Scientist: The target is the DNA polymerase beta domain protein region from Tolumonas auensis: MKTDEKYGLPIQVVEQLKHIFRSEPRISKVILFGSRAKGNYRNGSDIDLCIEANALTLFDLLKLSDVIEELYLPWKVDLVLMHTIDNPELLKHIQRVGLEFFSSVDEIDETL

The starting binder is an antibody Fv: VH: QVQLQESGPGLVAPSQSLSITCTVSGFSLTRYPVNWVRQPPGKGLEWLGMILPEGDTYYNSALKSRLSISKDNSKSQVFLKMNSLHTDDTARYYCARSLNFIMDYWGQGTTLTVSS VL: DIVLTQSPASLSASVGETVTITCRASGNIEIFLAWYQQKQGKSPQLLVYSASRLADGVPSRFSGSGSGTQYSLKINSLQPEDFGSYYCQHLYSLPYTFGGGTKLEIK

The two are predicted to dock like this:
């Protein structure tokens, strides 16, 4: 059992992605889907993330993708905006297997 | 301006416990991990452990039974506690923030001497 | 645990020379390797991250390279301020180990 990995990824990769999401206040939640959420991923599998952010545009999503690409990760990170998804099978997949990756509500410093 | 500053007791007897405080400014402990690293006199760097923004802690396995890391986000402080001190624990102790797969800001360090 | 083996452990060189320090990992760390410089009595300072990216303010005479298990730091045209100790570190998997260090001394 490896306590230093989440979703088959090193903890620092997960924390670096969360750091980027914390810097964008319009994001309320990020949901991991795809093979890493199902647990049938391979070492080189993509990181598929669905962004819950009603005030973000697709242009904003592209800028977020550019920030992530500057990390030079060995895995491809694919982002989609929840409110722009029109494929019902993708929505069902995310609902069925999606794992909460990030939530703005879970910030410790934001309590009381 | 990002800063980290360690403070500790300086001199401690063997078998006692150590408590070192890292006070940070210019960033929030809810957004960045903080690491502890030590360096014995004339020797290399040894990673001790870290605390994540969410509060999860991870430790160097060789020292895990004696280490505890905690923090107080509202006071901007991270704490290192080490039990059952030996003279081999004599070192300079650093706290450092991590980001982008590096430790980008380090404190100046505080020296701990374990001696009778 | 991934072990980082730095070589050489010490090195004497003159101002103006070019030197190379190596860091070999016992397992694949992808590119998650950093290089630090530490001058006597000071905290470590970041030089290189992600194997080959220079930290802000680091002179272009420093360069890093490598991937997988083999990494190097090259210092072109040594300056007096470059003498000190150099450490590699990986941040791929826990624990985030350091190499044993390389002491660079003036000849």
């Amino acid at each position: 059992m490896k306590t230093d990995e989440k979703y088959g990824l090193p903890i620092q990769v997960v924390e670096q992605l969360k750091h980027i999401f914390r810097s964008e206040p319009r994001i309320s939640k990020v949901i991991l889907f795809g093979s890493r959420a199902k647990g049938n991923y391979r070492n080189g599998s993509d990181i598929d993330l669905c962004i819950e952010a009603n005030a973000l545009t697709l242009f904003d999503l592209l800028k977020l993708s550019d920030v992530i690409e500057e990390l030079y990760l060995p895995w491809k990170v694919d982002l989609v905006l929840m409110h722009t998804i029109d494929n019902p099978e993708l929505l069902k997949h995310i609902q069925r297997v999606g794992l909460e990756f990030f939530s703005s509500v879970d910030e410790i410093d934001e309590t009381l | 301006q990002v800063q980290l500053q360690e403070s500790g007791p300086g001199l401690v007897a063997p078998s006692q416990s150590l408590s070192i405080t890292c006070t940070v400014s210019g960033f929030s402990l809810t957004r960045y991990p903080v690491n502890w690293v030590r360096q014995p006199p004339g020797k290399g760097l040894e990673w001790l452990g870290m605390i994540l923004p969410e509060g999860d802690t991870y430790y160097n396995s060789a020292l895990k039974s004696r280490l505890s890391i905690s923090k107080d986000n509202s006071k901007s402080q991270v704490f290192l506690k080490m039990n059952s001190l030996h003279t081999d624990d004599t070192a300079r102790y650093y706290c450092a923030r991590s980001l982008n797969f590096i430790m980008d800001y380090w404190g100046q360090g505080t020296t701990l001497t374990v001696s009778s | 645990d991934i072990v980082l083996t730095q070589s050489p452990a010490s090195l004497s060189a003159s101002v103006g020379e070019t030197v190379t320090i190596t860091c070999r990992a016992s397992g694949n760390i992808e590119i998650f390797l950093a290089w630090y410089q530490q001058k006597q009595g000071k905290s470590p300072q970041l030089l290189v991250y992600s194997a080959s990216r220079l930290a802000d303010g680091v002179p272009s005479r420093f360069s890093g390279s490598g991937s997988g298990t083999q990494y190097s730091l090259k210092i072109n045209s040594l300056q007096p301020e470059d003498f000190g100790s150099y450490y590699c570190q990986h941040l791929y998997s826990l624990p985030y180990t350091f190499g044993g260090g390389t002491k660079l001394e003036i000849k």

Where do they meet?

Colleague: Along the target helix bearing I11, Q12, E15, Q16, H19 and R22, and around its Y72 to W75 loop. HC and LC mark the binder's heavy and light chains, each numbered sequentially. All structures and outcomes here are computed, not measured.

Scientist: HC E54 forms salt bridges with target K18 and R22 but lies near the like-charged E15. LC Y92 rests on target P10. Does HC E54->D / LC Y92->D compromise recognition?

Colleague: Yes, predicted recognition falls sharply, with no reliable pose. A shorter acid may miss the bridges, and aspartate cannot cover proline as a ring does, but the effects are inseparable here.

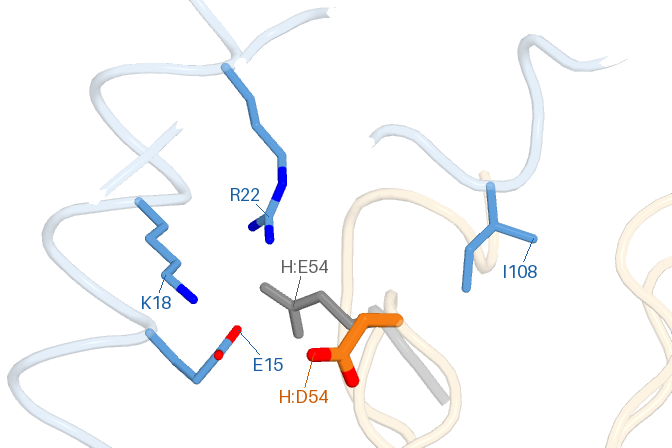
HC E54->D is overlaid on the starting pose, old side chain gray and new orange, with target E15, K18 and R22 blue. Dashes in these pictures mark polar contacts in a single prediction; some don't hold up in repeat predictions, and the text doesn't count them.

Scientist: HC R31 has a backbone hydrogen bond to target H19. Briefly: HC R31->G and binding?

Colleague: Greatly impairs it in the prediction, compared with the reference, our best design so far. No clear pose emerges. Glycine may loosen the loop in this setting.

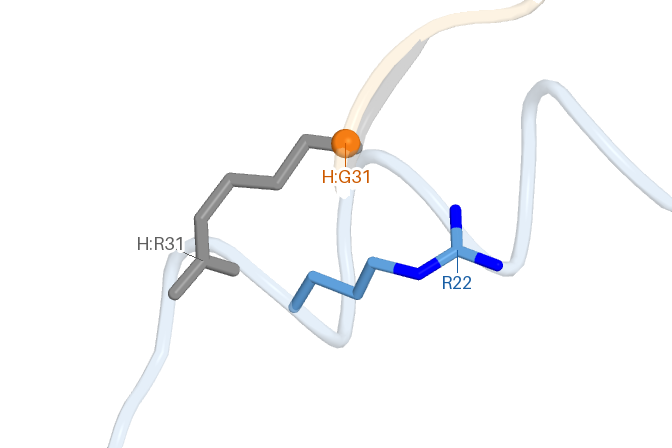
HC R31->G is overlaid on the reference pose beside target R22.

Scientist: HC N100 hydrogen-bonds to target Q16 through backbone and side chain. Against the reference, does the HC R31->W / HC E54->N / HC N100->Q mutant bind better?

Colleague: No, predicted binding declines steeply, and placement is uncertain. Neutralizing HC E54 forfeits its salt bridges, and the longer glutamine may overshoot target Q16.

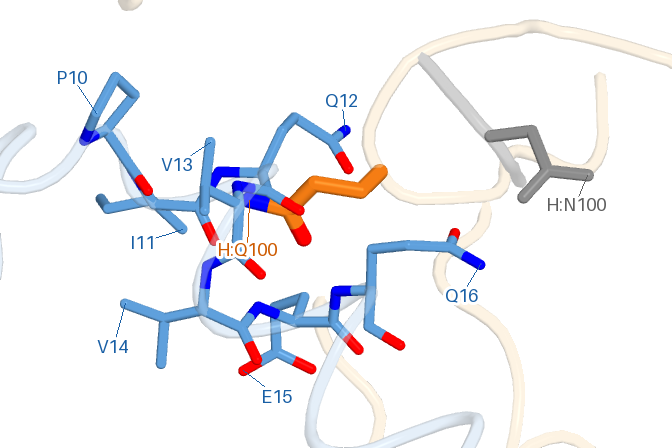
HC N100->Q is overlaid on the reference pose along target P10 to Q16.

Scientist: HC T30 grazes target R22, E107 and D109, while LC R53 lies against target Y72 and hydrogen-bonds to it. Would HC T30->G / LC R53->Y strengthen the grip?

Colleague: No, the modelled grip is far weaker, without a dependable pose. Tyrosine may lack arginine's flexible reach, or glycine may unsettle the HC loop.

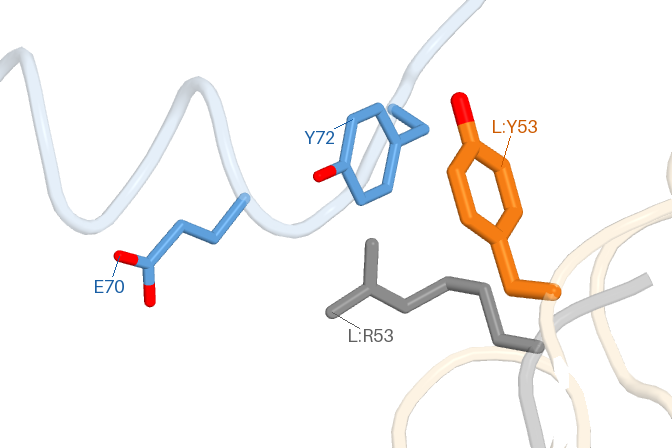
LC R53->Y appears with target E70 and Y72.

Scientist: HC Y32 meets target H19, HC D56 has no lasting contact, and LC F32 nestles against target L73, P74 and W75. Does HC Y32->R / HC D56->L / LC F32->Y compromise recognition?

Colleague: Yes, severely, by prediction, and the contacts are unresolved. Added charge or a hydroxyl may suit these packing surfaces poorly.

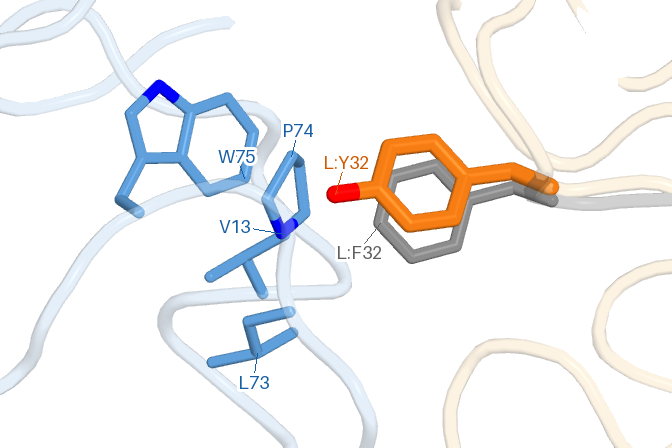
LC F32->Y is overlaid on the reference pose near target V13, L73, P74 and W75.

Scientist: HC F101 sits among target Q12, V13, Q16 and L73. Briefly: HC F101->Y / LC Y92->D and binding?

Colleague: A large predicted loss, with no settled pose. Burying a hydroxyl could be costly, though this mutant also removes the ring over target P10.

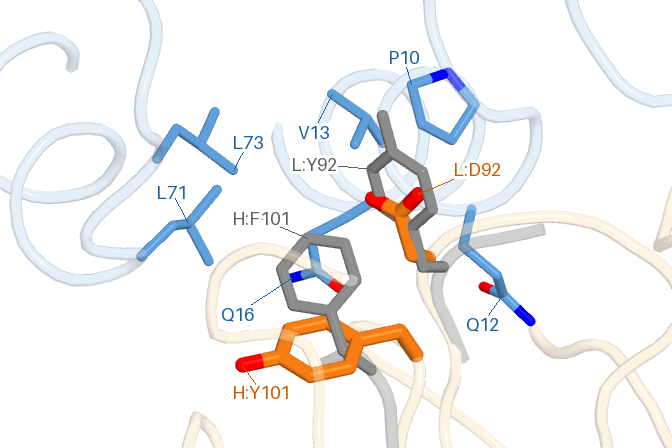
HC F101->Y / LC Y92->D is overlaid on the reference pose near target P10, Q12, V13 and L73.

Scientist: HC L52 touches target E15, and HC Y58 covers target I11. Does HC L52->T / HC Y58->K improve on the reference?

Colleague: No, computed binding drops heavily, leaving no trustworthy pose. Both edits add polarity, probably eroding the packing against the helix.

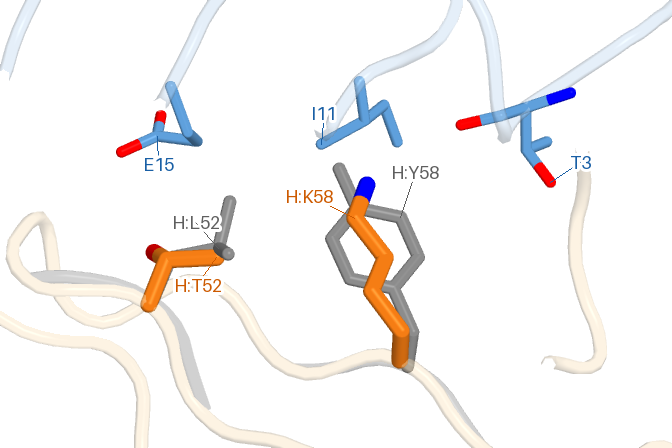
HC L52->T / HC Y58->K is overlaid on the reference pose by target T3, I11 and E15.

Scientist: HC S98 just brushes target Q12. Would HC R31->Q / HC S98->T / HC N100->A strengthen the grip?

Colleague: No, the expected grip is much weaker and the pose unclear. Alanine has no side-chain hydrogen bond to offer target Q16, which may contribute.

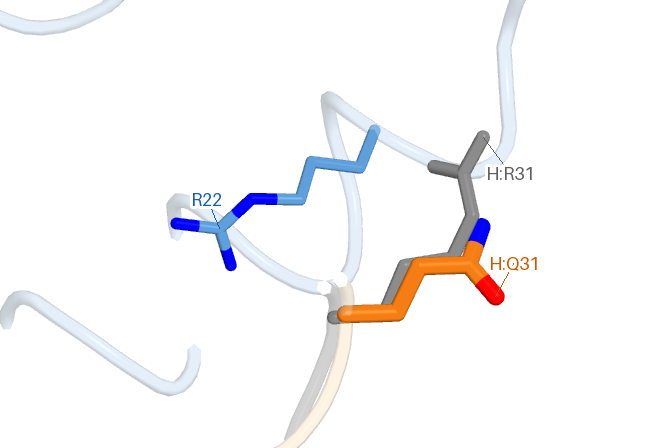
HC R31->Q is overlaid on the reference pose near target R22.

Scientist: HC S28 has no stable target contact. Does HC S28->N / HC E54->I / HC N100->T compromise recognition?

Colleague: Yes, modelled recognition suffers greatly, with no convincing placement. Losing the acid facing target K18 and R22, or the amide facing Q16, could be responsible.

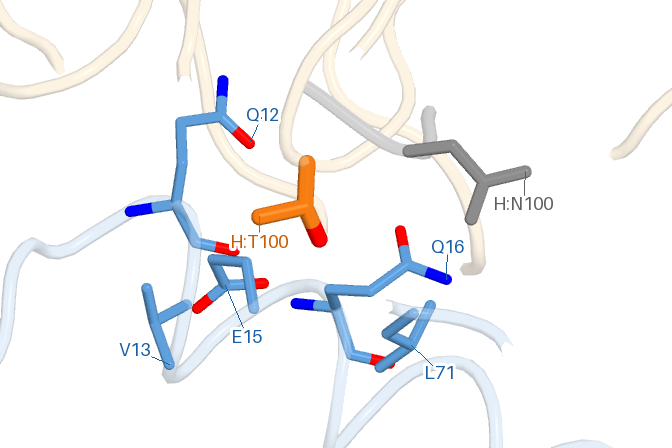
HC N100->T is overlaid on the reference pose among target Q12, E15 and Q16.

Scientist: Back to the ring against target H19. Briefly: HC Y32->Q and binding?

Colleague: This edit alone badly impairs predicted binding and leaves the pose undetermined. Target H19 probably prefers a less polar partner.

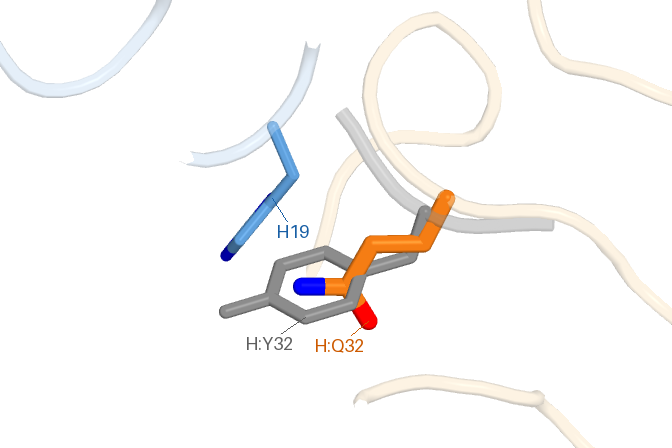
HC Y32->Q appears beside target H19.

Scientist: Take the lightly touching HC T30 and the ring on target P10. Does HC T30->V / LC Y92->N bind better than the reference?

Colleague: No, predicted binding is far poorer, with no reliable pose. All three mutants lacking LC Y92 fare badly, suggesting its ring matters, although none changes it alone.

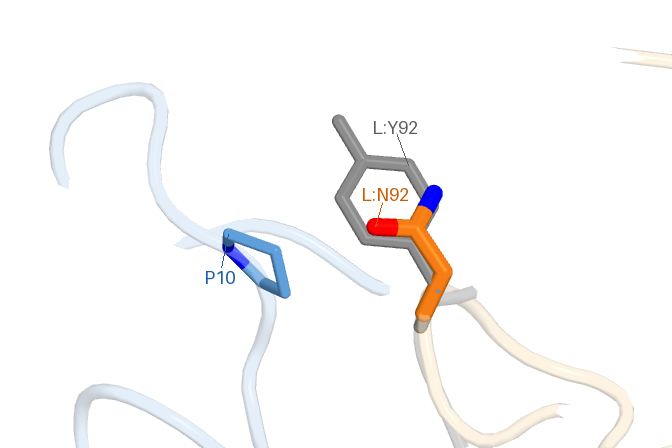
LC Y92->N is overlaid on the reference pose at target P10.

Scientist: HC S28 lacks a steady partner, HC R31 bonds to target H19, and HC E54 bridges target K18 and R22. Would HC S28->R / HC R31->G / HC E54->D strengthen the grip?

Colleague: Yes, the predicted grip is far stronger, and this becomes the reference. HC R28 lies against target L112, HC G31 makes a backbone hydrogen bond to target R22, and HC D54 gives up the bridges, only skimming target K6. HC M50 now meets target I11 and LC L91 meets target Q12, while HC F101 loses target Q16.

Two of these edits appear in much poorer mutants, so context matters. Perhaps the loops resettle, easing repulsion from target E15, but no single edit can take the credit.

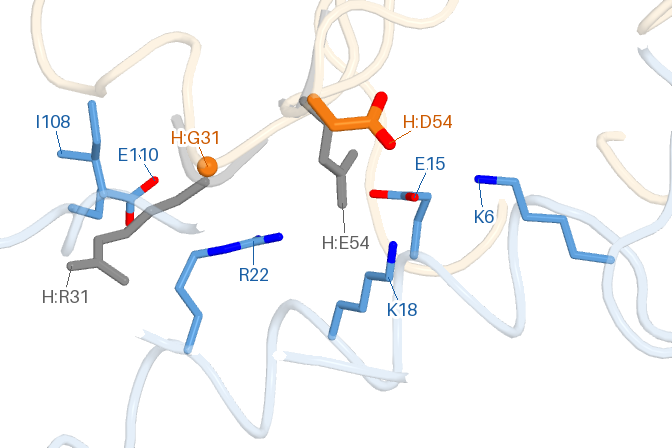
HC R31->G / HC E54->D appears with target K6, E15, K18 and R22.

Scientist: HC Y58 now covers target K2 and I11. Does HC Y58->N compromise recognition?

Colleague: Yes, computed recognition drops sharply, and no pose is dependable. As with lysine earlier, the likely problem is losing a broad aromatic surface.

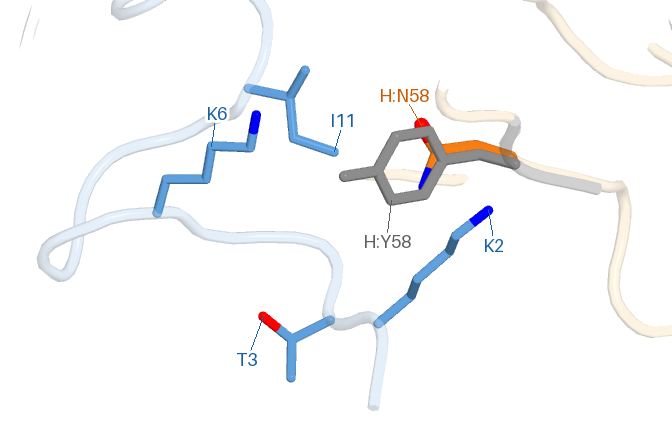
HC Y58->N is overlaid on the reference pose near target K2 and I11.

Scientist: HC Y32 still rests on target H19, and LC E30 scarcely reaches target P74. Briefly: HC Y32->L / LC E30->L and binding?

Colleague: Improves it in the prediction, so both edits join the reference. HC L32 keeps the target H19 contact, and LC L30 settles against target W75. HC S98 gains a hydrogen bond to target Q12, and LC F32 reaches target V13. Target Q16 regains HC F101 but loses HC L99.

Leucine plausibly preserves nonpolar packing on target H19 where glutamine and arginine do not, and suits target W75 better than an acid. Either edit could drive the gain.

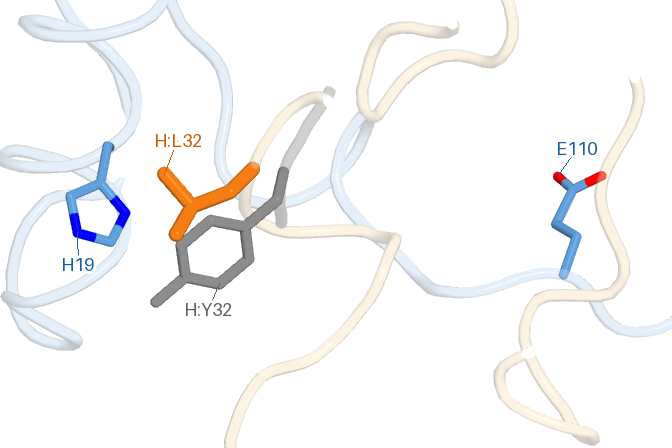
HC Y32->L appears with target H19 and E110.

Scientist: HC I102 makes no consistent target contact. Does HC I102->A bind better than the reference?

Colleague: Yes, predicted binding improves, and the edit stays. Alanine has no steady contact either, though LC R53 gains a hydrogen bond to the backbone of target E70. Local contacts don't explain the result.

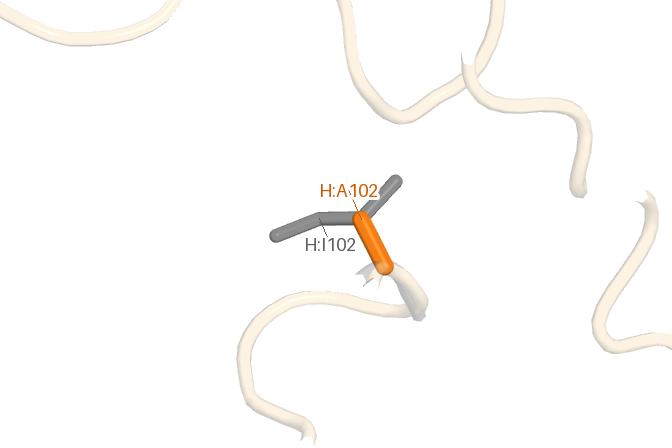
HC I102->A appears with no target residue close enough to draw.

Scientist: Which design is best overall?

Colleague: The one carrying HC S28->R / HC R31->G / HC Y32->L / HC E54->D / HC I102->A / LC E30->L. Its interface is confidently modelled, and its predicted binding is far better than the start's: VH: QVQLQESGPGLVAPSQSLSITCTVSGFRLTGLPVNWVRQPPGKGLEWLGMILPDGDTYYNSALKSRLSISKDNSKSQVFLKMNSLHTDDTARYYCARSLNFAMDYWGQGTTLTVSS VL: DIVLTQSPASLSASVGETVTITCRASGNILIFLAWYQQKQGKSPQLLVYSASRLADGVPSRFSGSGSGTQYSLKINSLQPEDFGSYYCQHLYSLPYTFGGGTKLEIK

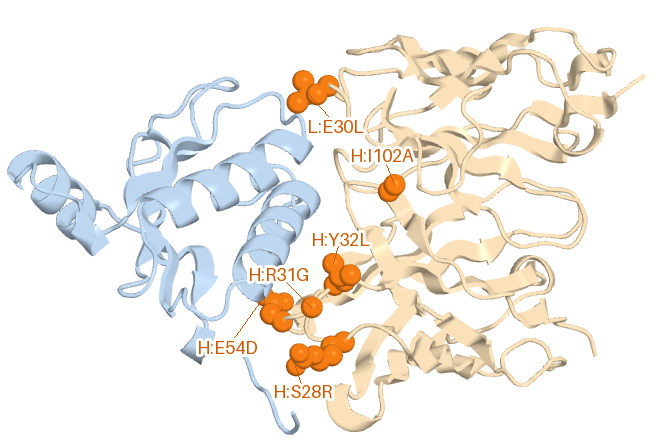
The final complex shows the target pale blue, the binder pale orange and the changed side chains as orange spheres.

Scientist: What does this target want from a binder?

Colleague: The predictions favor aromatic and nonpolar cover: HC F101 between target V13, L71 and L73, LC L30 and F32 on target P74 and W75, LC Y92 on target P10, HC Y58 on target I11, and HC L32 on target H19. Around these sit hydrogen bonds, from the HC N100 amide to target Q16, the HC S98 and LC Y96 hydroxyls to target Q12, and LC R53 to target E70. Backbone bonds link HC T30 and G31 to target R22.

They disfavor polar replacements at HC 32 and HC 58, where single edits give the clearest evidence. Changes to HC N100, HC F101 and LC Y92 look risky too, though they only occur alongside others. The starting salt bridges appear dispensable, and HC G31 is favored together with HC R28 and D54, but not alone.